Changes to an antibody Fv against a thioesterase superfamily protein

The target was a thioesterase superfamily protein from Candidatus Jorgensenbacteria.

Target sequence: MKVVVDGSDIDEYCHKNYKAYPRLFEPAQDAFMNERGIGFAAIEQLFGLRSPVKLMEVAYHQELREGDEVEITTEVSVGNTSITYYQAATKDGVVAAEMKLVVVLTTSEGPARIPDEIRAKLK

Starting Fv, with heavy chain (HC) and light chain (LC) each numbered sequentially: VH: QVQLVQSGAEVKKPGASVKVSCKASGYFFLLRQLHWVRQAPGQRLEWMGWIFPHEDVTRYSQKFQDRVTITRDTSTTTAYMELSSLRSEDTAVYYCALDRILFLEEYVAIWGQGTMVTVSS VL: DIVMTQSPDSLAVSLGERATINCKSSQSLFNSLLGKNYLAWYQQKPGQPPNLLIYWASTRASGVPDRFSGSGSGTDFTLTISSLQAEDVAVYYCHQFVNYSLTFGGGTKVEIK

Predicted complex (target, then binder):
């Protein structure tokens, strides 16, 4: 998924603000899940499950500047109660940043086993 | 675990082409550059190029750019290196390699077992 | 292109003694964003692929004995084997991994004196 770095993400040193990196990756997370019919809203509406973030890790390898066009590559793994996003942001095949995001499916009683229907769509 | 398994040794005549395969497993193939490196007998390691499999983006060393083609098949997580117009000095062991952080700040360097290519008349 | 120069080309060291290998790059390998140097050291034994020893100039790879250490920054780097063992007989390579090409030093052959 192609994304262009915009000026609202640039800090006082003319570099991409480190807090903006989660926002860089988020559209690709949504696209990955929406394409499979298991977007965050669908999970809640169809299965009664919430999707809180448990863990987020970001690695910065190169500076990103306003107007940079980056490709976001997304892979997902499925645990018993969790969905983990593994993402890379690249400029011409060179990795500028990476993100791991762990999301846990929950009910009011805590973590819930991921439904087989969701597992099947993530294969 | 992470593995790179290469195709078997080959013997070629000058002017022919060779295509070496590298089957990758144990990591997210689309998320990482995969490199090709060769080593002629008694010589230093020589970088030939890399592929970023998600976009099929490649970069080649200037020395090889006119003769090397790196490709991949995402359905089999396999990369290929084709070297054309072979000459005797292309006799070498050819490696595929991951030499960067596989994900985040983990740095893992994994090399295939190597493929001996012999070019002789 | 980044040129990597190793010295010496070969080194003979008695068992249990210190071996020192130097590597110089034609331009800085320091990445200010990460605060790290894009420099790695490999060990290669005959008939085998290279094996990673050190990355980020000074971080030992998993399973590498603590007698191996890396140091340096910018353009000048050193691999040290504090007490040479028989199994350390190999060729050692430095290489840069600044994100769009890999270049290697010429190698340093380490032998038992």

Every structure and binding outcome described here was computed, not measured.

The first variant combined HC Val57→Tyr, Phe103→Leu and Glu105→Lys. Val57 had rested on target Gly93, and Phe103, in CDR-H3, had lain across target Tyr86, Glu98, Met99 and Lys100, while Glu105 had no lasting contact. Carrying these changes, the binder was predicted to bind far worse than the starting design, which remained the current lead. No reliable complex emerged. Leucine may have covered those target strands less well than a flat ring, but either other change could have been responsible.

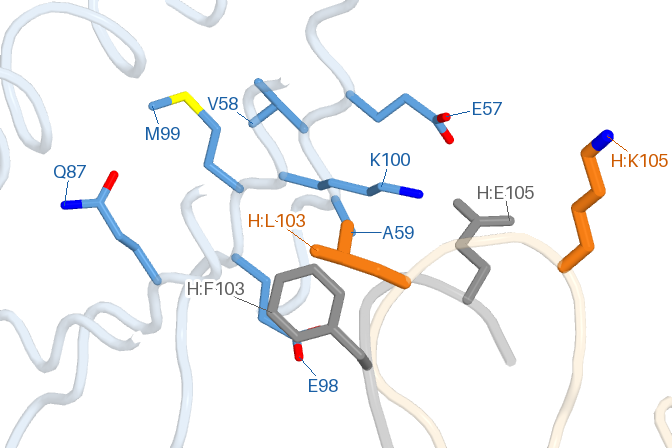
HC Phe103→Leu and Glu105→Lys near target Glu57 to Ala59 and Glu98 to Lys100, with old side chains gray, new ones orange and target residues blue. Only one of the repeated predictions is pictured each time, with dashes for its possible hydrogen bonds; some don't hold up in repeat predictions, and the text doesn't count them.

HC Trp50→Asn came with LC Leu33→Met. The tryptophan had covered target Gly93 and Val94, and the leucine had leaned on target Tyr60 and Gln62. Predicted affinity fell sharply, and the Fv could not be placed with any certainty. Replacing a broad indole with a small amide plausibly removed useful packing, though the methionine's effect could not be separated out.

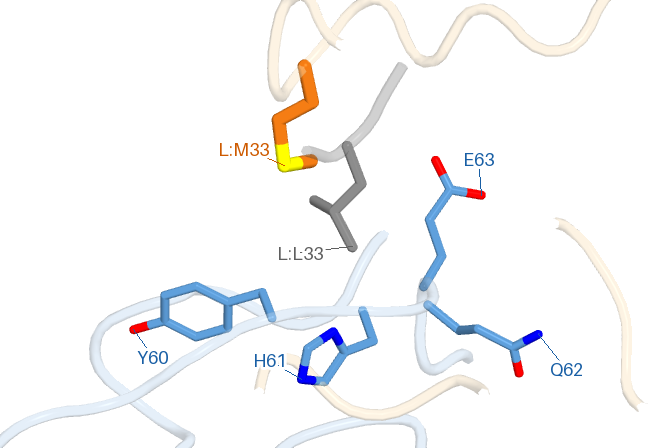
LC Leu33→Met, superposed on the earlier pose, beside target Tyr60 to Glu63.

Next were HC Leu30→Tyr and Leu104→Tyr. Leu30 had only grazed target Thr73 and Glu75, whereas Leu104 had sat against target Glu57, Val58, Ala59 and Glu98. The pair seemed to hurt predicted binding badly, leaving no dependable pose. One possibility was that a tyrosine ring was too large for the space at HC 104.

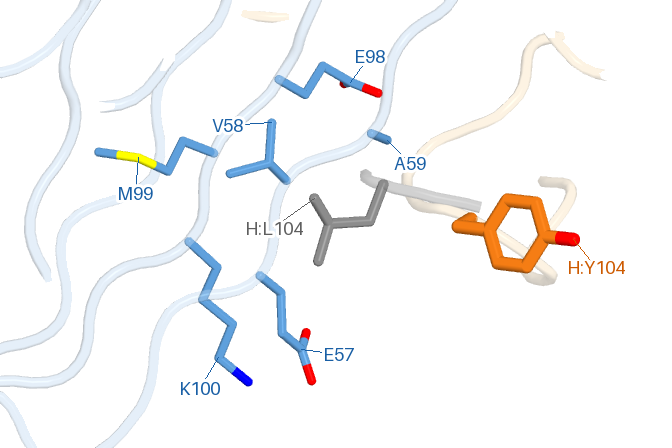
HC Leu104→Tyr, superposed on the earlier pose, with target Glu57 to Ala59 and Glu98 to Lys100.

In CDR-H2, HC Glu55→Tyr was paired with Val57→Ile. Glu55 had pressed against the like-charged target Glu71, and Val57 against target Gly93. This variant was expected to bind much more weakly than the current lead, and its position on the target was uncertain. Any relief from charge repulsion may have been outweighed by added bulk at either site.

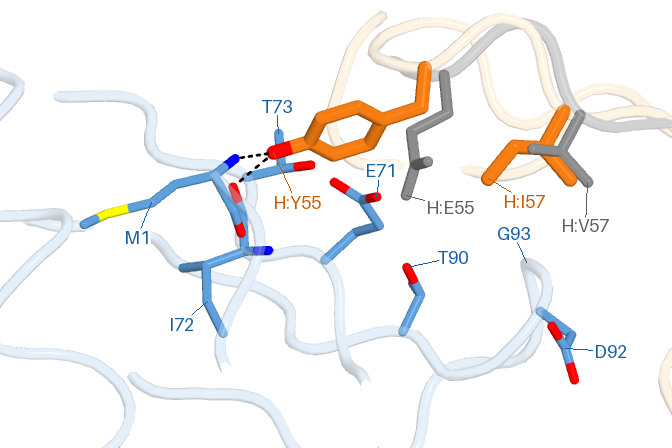
HC Glu55→Tyr and Val57→Ile around target Glu71, Thr73, Thr90 and Gly93.

LC Asn99→Thr altered a CDR-L3 residue that had just brushed target Val94. Computed affinity was greatly reduced, with no convincing arrangement of the complex. So slight a contact did not explain the loss, although a β-branched residue might have disturbed the loop's shape.

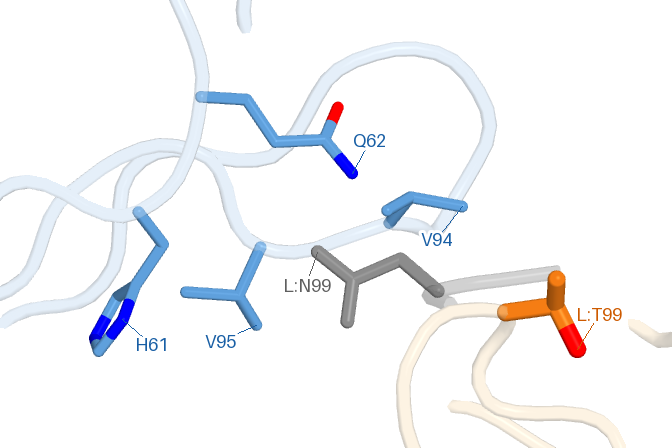
LC Asn99→Thr with target His61, Gln62, Val94 and Val95.

HC Leu31→Ser and Leu102→Val followed. Leu31, in CDR-H1, had nestled among target Thr73, Glu75, Tyr86 and Gln87, while Leu102 had scarcely reached target Glu98. Together the changes appeared very damaging in the prediction, which gave no trustworthy pose. Serine probably could not fill the space that Leu31 had occupied, but it was never tested alone.

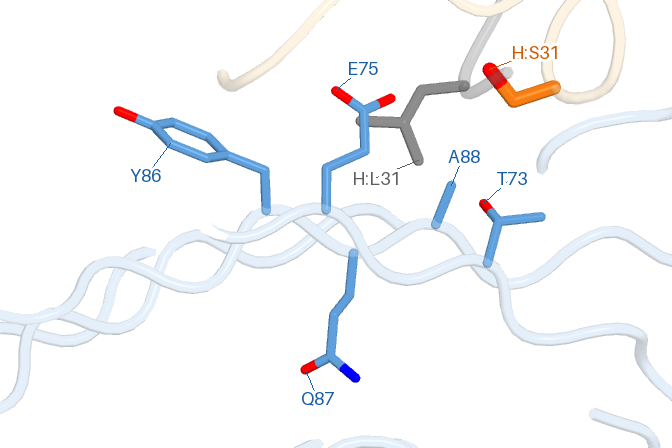
HC Leu31→Ser among target Thr73, Glu75, Tyr86 and Gln87.

HC Trp50→Tyr, on its own, replaced the indole over target Gly93 and Val94. With tyrosine there, the binder was modelled as binding far worse than the current lead, and its placement was unresolved. Taken with the earlier asparagine variant, this suggested that the site needed tryptophan's size and shape. Glycine leaves its backbone exposed, and a wide, flat ring can lie closely against it.

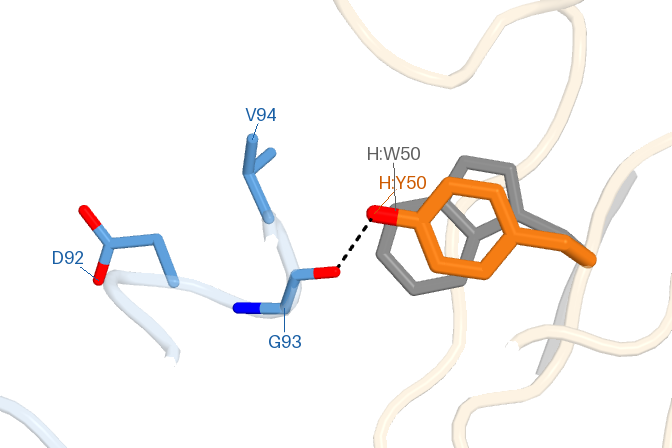
HC Trp50→Tyr beside target Asp92, Gly93 and Val94.

Another variant joined HC Leu104→Trp to LC Tyr38→Gly. The leucine had contacted target Glu57 to Ala59 and Glu98, and the tyrosine had lightly touched target His61. Affinity after these changes was predicted to be lower. HC Trp104 lay on target Tyr86, away from the leucine's site, while HC Phe103 left Tyr86 for target Glu57 and Ala59. LC Gly38 made no consistent contact. The two HC residues had roughly traded places, as though the indole did not fit, although losing the LC ring may also have mattered.

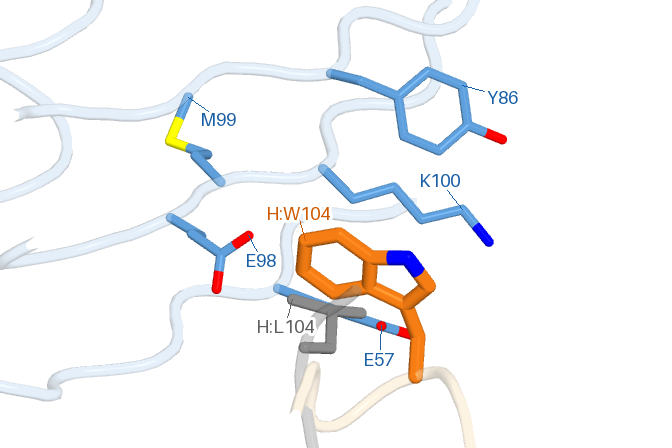
HC Leu104→Trp, with the old binder superposed on the new pose, near target Glu57, Tyr86 and Glu98 to Lys100.

HC Phe28→Tyr was tried with Leu102→Tyr. Phe28 had lain against target Glu75 and Tyr86, and Leu102 at the fringe of target Glu98. These changes seemed to weaken modelled binding severely. With no credible complex to inspect, the cause stayed open between the added hydroxyl at HC 28 and the larger side chain at HC 102.

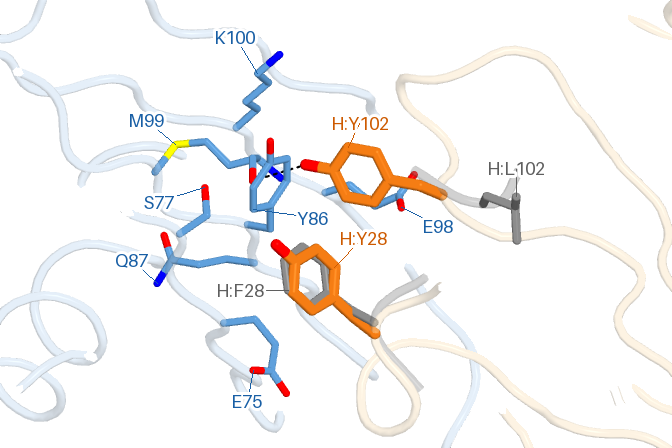
HC Phe28→Tyr and Leu102→Tyr near target Glu75, Tyr86 and Glu98.

LC Asn31→Tyr replaced a CDR-L1 residue that had hydrogen-bonded to the backbone of target His61. Carrying it, the Fv was predicted to bind far worse than the current lead, still the starting design. The pose was uncertain, but a long, rigid phenol was unlikely to reproduce a bond made by a short amide.

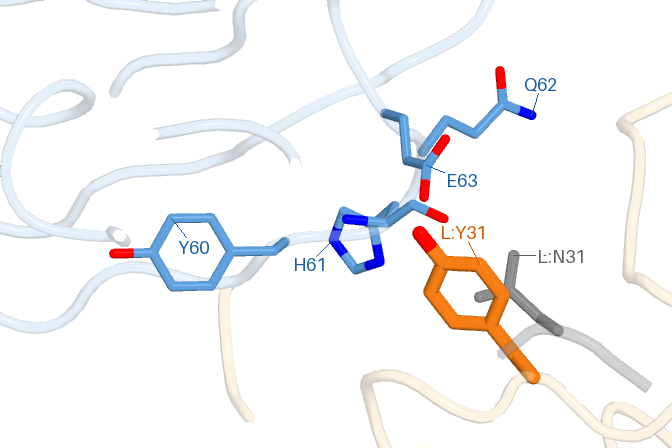
LC Asn31→Tyr alongside target Tyr60 to Glu63.

In the same loop, LC Leu34→Asn changed a residue that had skimmed target Tyr60 and His61. Predicted affinity improved, and this variant became the current lead. LC Asn34 hydrogen-bonded to the backbone of target Tyr60, and LC Tyr38 gained a hydrogen bond to target His61. The end of this target strand apparently offered polar partners that an amide could use and leucine could not.

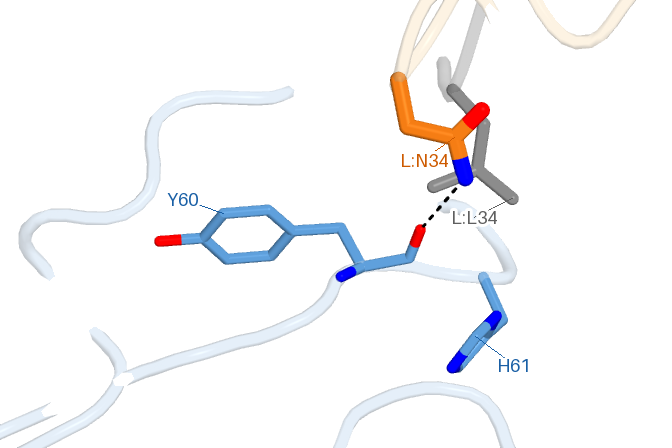
LC Leu34→Asn next to target Tyr60 and His61.

On that background came HC Phe52→Tyr and Leu104→Ile. Phe52 had rested on target Thr90 and Gly93, and Leu104 on target Glu57 to Ala59 and Glu98. The pair seemed to help predicted binding, and both were carried forward. Tyr52 kept the ring's contacts and added a hydrogen bond to target Thr73. Ile104 kept the leucine's partners and also reached target Met99 and Lys100. Each change added something with little change in size, so either or both could have supplied the gain.

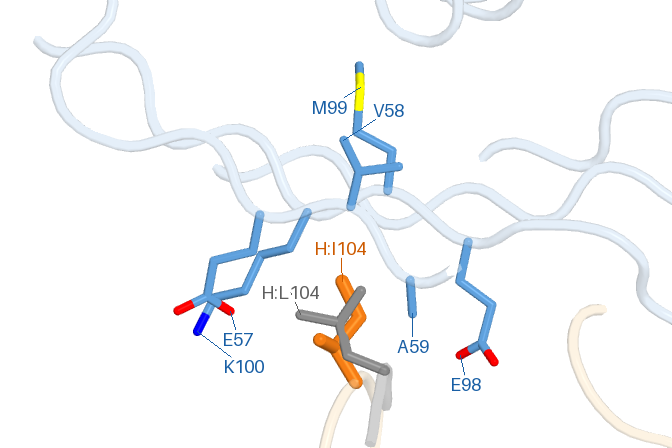
HC Leu104→Ile against target Glu57 to Ala59 and Glu98 to Lys100.

HC Phe28→His, Leu102→Arg and Val108→Thr were then made together. Only Phe28 had held steady contacts, with target Glu75 and Tyr86. The resulting binder was expected to bind worse than the current lead and was not kept. HC Arg102 formed a salt bridge with target Glu98, but HC Arg32 switched from Glu98 to target Glu75. His28 scarcely met Glu75, HC Leu31 lost target Tyr86 and Gln87, and Thr108 made no steady contact. Glu98 had merely exchanged one arginine for another, and the new pairings probably did not repay the looser CDR-H1 packing.

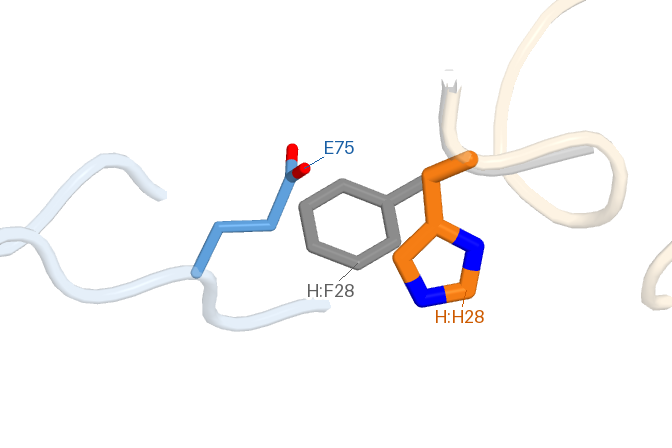
HC Phe28→His, with the old binder superposed on the new pose, beside target Glu75.

HC Glu55→Ser and Ile101→Pro were combined with LC Tyr100→Asn. In the current lead, Glu55 had hydrogen-bonded to target Thr90 while still crowding target Glu71. Ile101 had lacked a stable contact, and Tyr100 had lain on target Val94 and Val95. Computed affinity rose, and all three changes were kept. HC Ser55 only grazed Glu71, HC Pro101 met target His61, and LC Asn100 hydrogen-bonded to the Val95 backbone. Elsewhere, HC His54 moved its hydrogen bond from target Glu71 to Thr73, HC Phe103 shifted from target Tyr86 to Glu57 and Ala59, and HC Arg32 lost its salt bridge to target Glu98. Serine may have relieved the repulsion without the earlier tyrosine's bulk, but a stiffer CDR-H3 or the new backbone bond could equally have contributed.

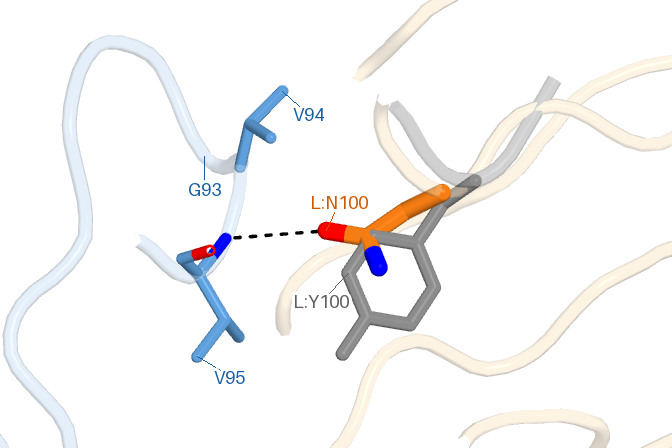
LC Tyr100→Asn with target Gly93, Val94 and Val95.

That variant was the best overall, with a confidently modelled interface and far better predicted binding than the start. It carried HC Phe52→Tyr, Glu55→Ser, Ile101→Pro and Leu104→Ile, together with LC Leu34→Asn and Tyr100→Asn.

Final Fv: VH: QVQLVQSGAEVKKPGASVKVSCKASGYFFLLRQLHWVRQAPGQRLEWMGWIYPHSDVTRYSQKFQDRVTITRDTSTTTAYMELSSLRSEDTAVYYCALDRPLFIEEYVAIWGQGTMVTVSS VL: DIVMTQSPDSLAVSLGERATINCKSSQSLFNSLNGKNYLAWYQQKPGQPPNLLIYWASTRASGVPDRFSGSGSGTDFTLTISSLQAEDVAVYYCHQFVNNSLTFGGGTKVEIK

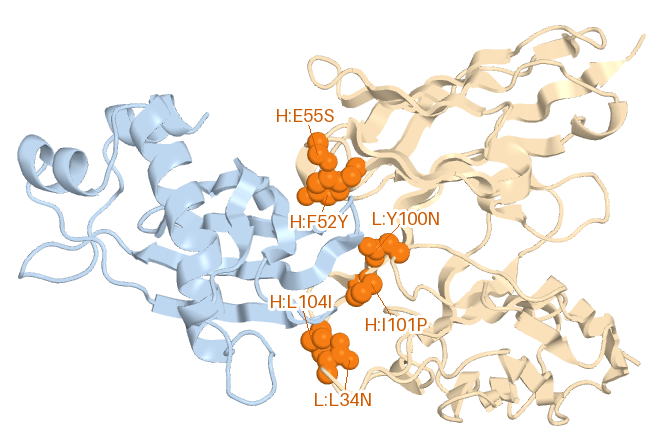
The whole final complex, with the target pale blue, the binder pale orange and side chains that differ from the start as orange spheres.

Overall, the predictions favored closely fitted aromatic and aliphatic HC side chains over the target's strands. HC Phe28 and Leu31 covered the patch around target Glu75 and Tyr86, HC Trp50 and Val57 sat at target Gly93, and HC Tyr52 combined packing on target Thr90 with a hydrogen bond to Thr73, which HC His54 also bonded. In CDR-H3, Phe103 spanned target Glu57, Ala59 and Glu98 to Lys100, and Pro101 met target His61. A medium-sized aliphatic residue suited HC 104, although Ile104 retained only target Ala59 in the final model. Of the target's acids, Glu98 paired with HC Arg100, and Glu71 ended up beside a small, neutral residue at HC 55.

Around that packing, the predictions favored polar side chains that could reach the target's backbone. LC Asn31, Asn34 and Asn100 bonded to target His61, Tyr60 and Val95, respectively, and HC Gln33 and Arg59 to target Gly93 and Asp92. LC Tyr38 and Asn99 added hydrogen bonds to target His61 and Gln62, with LC Leu33 lying along the same loop.

The clearest things to avoid, each tested alone, were tyrosine at HC 50 or LC 31 and threonine at LC 99. Less directly, the combined changes argued against large rings at HC 55 or 104, extra bulk at HC 57, smaller residues at HC 31 or 103, and replacing HC Phe28.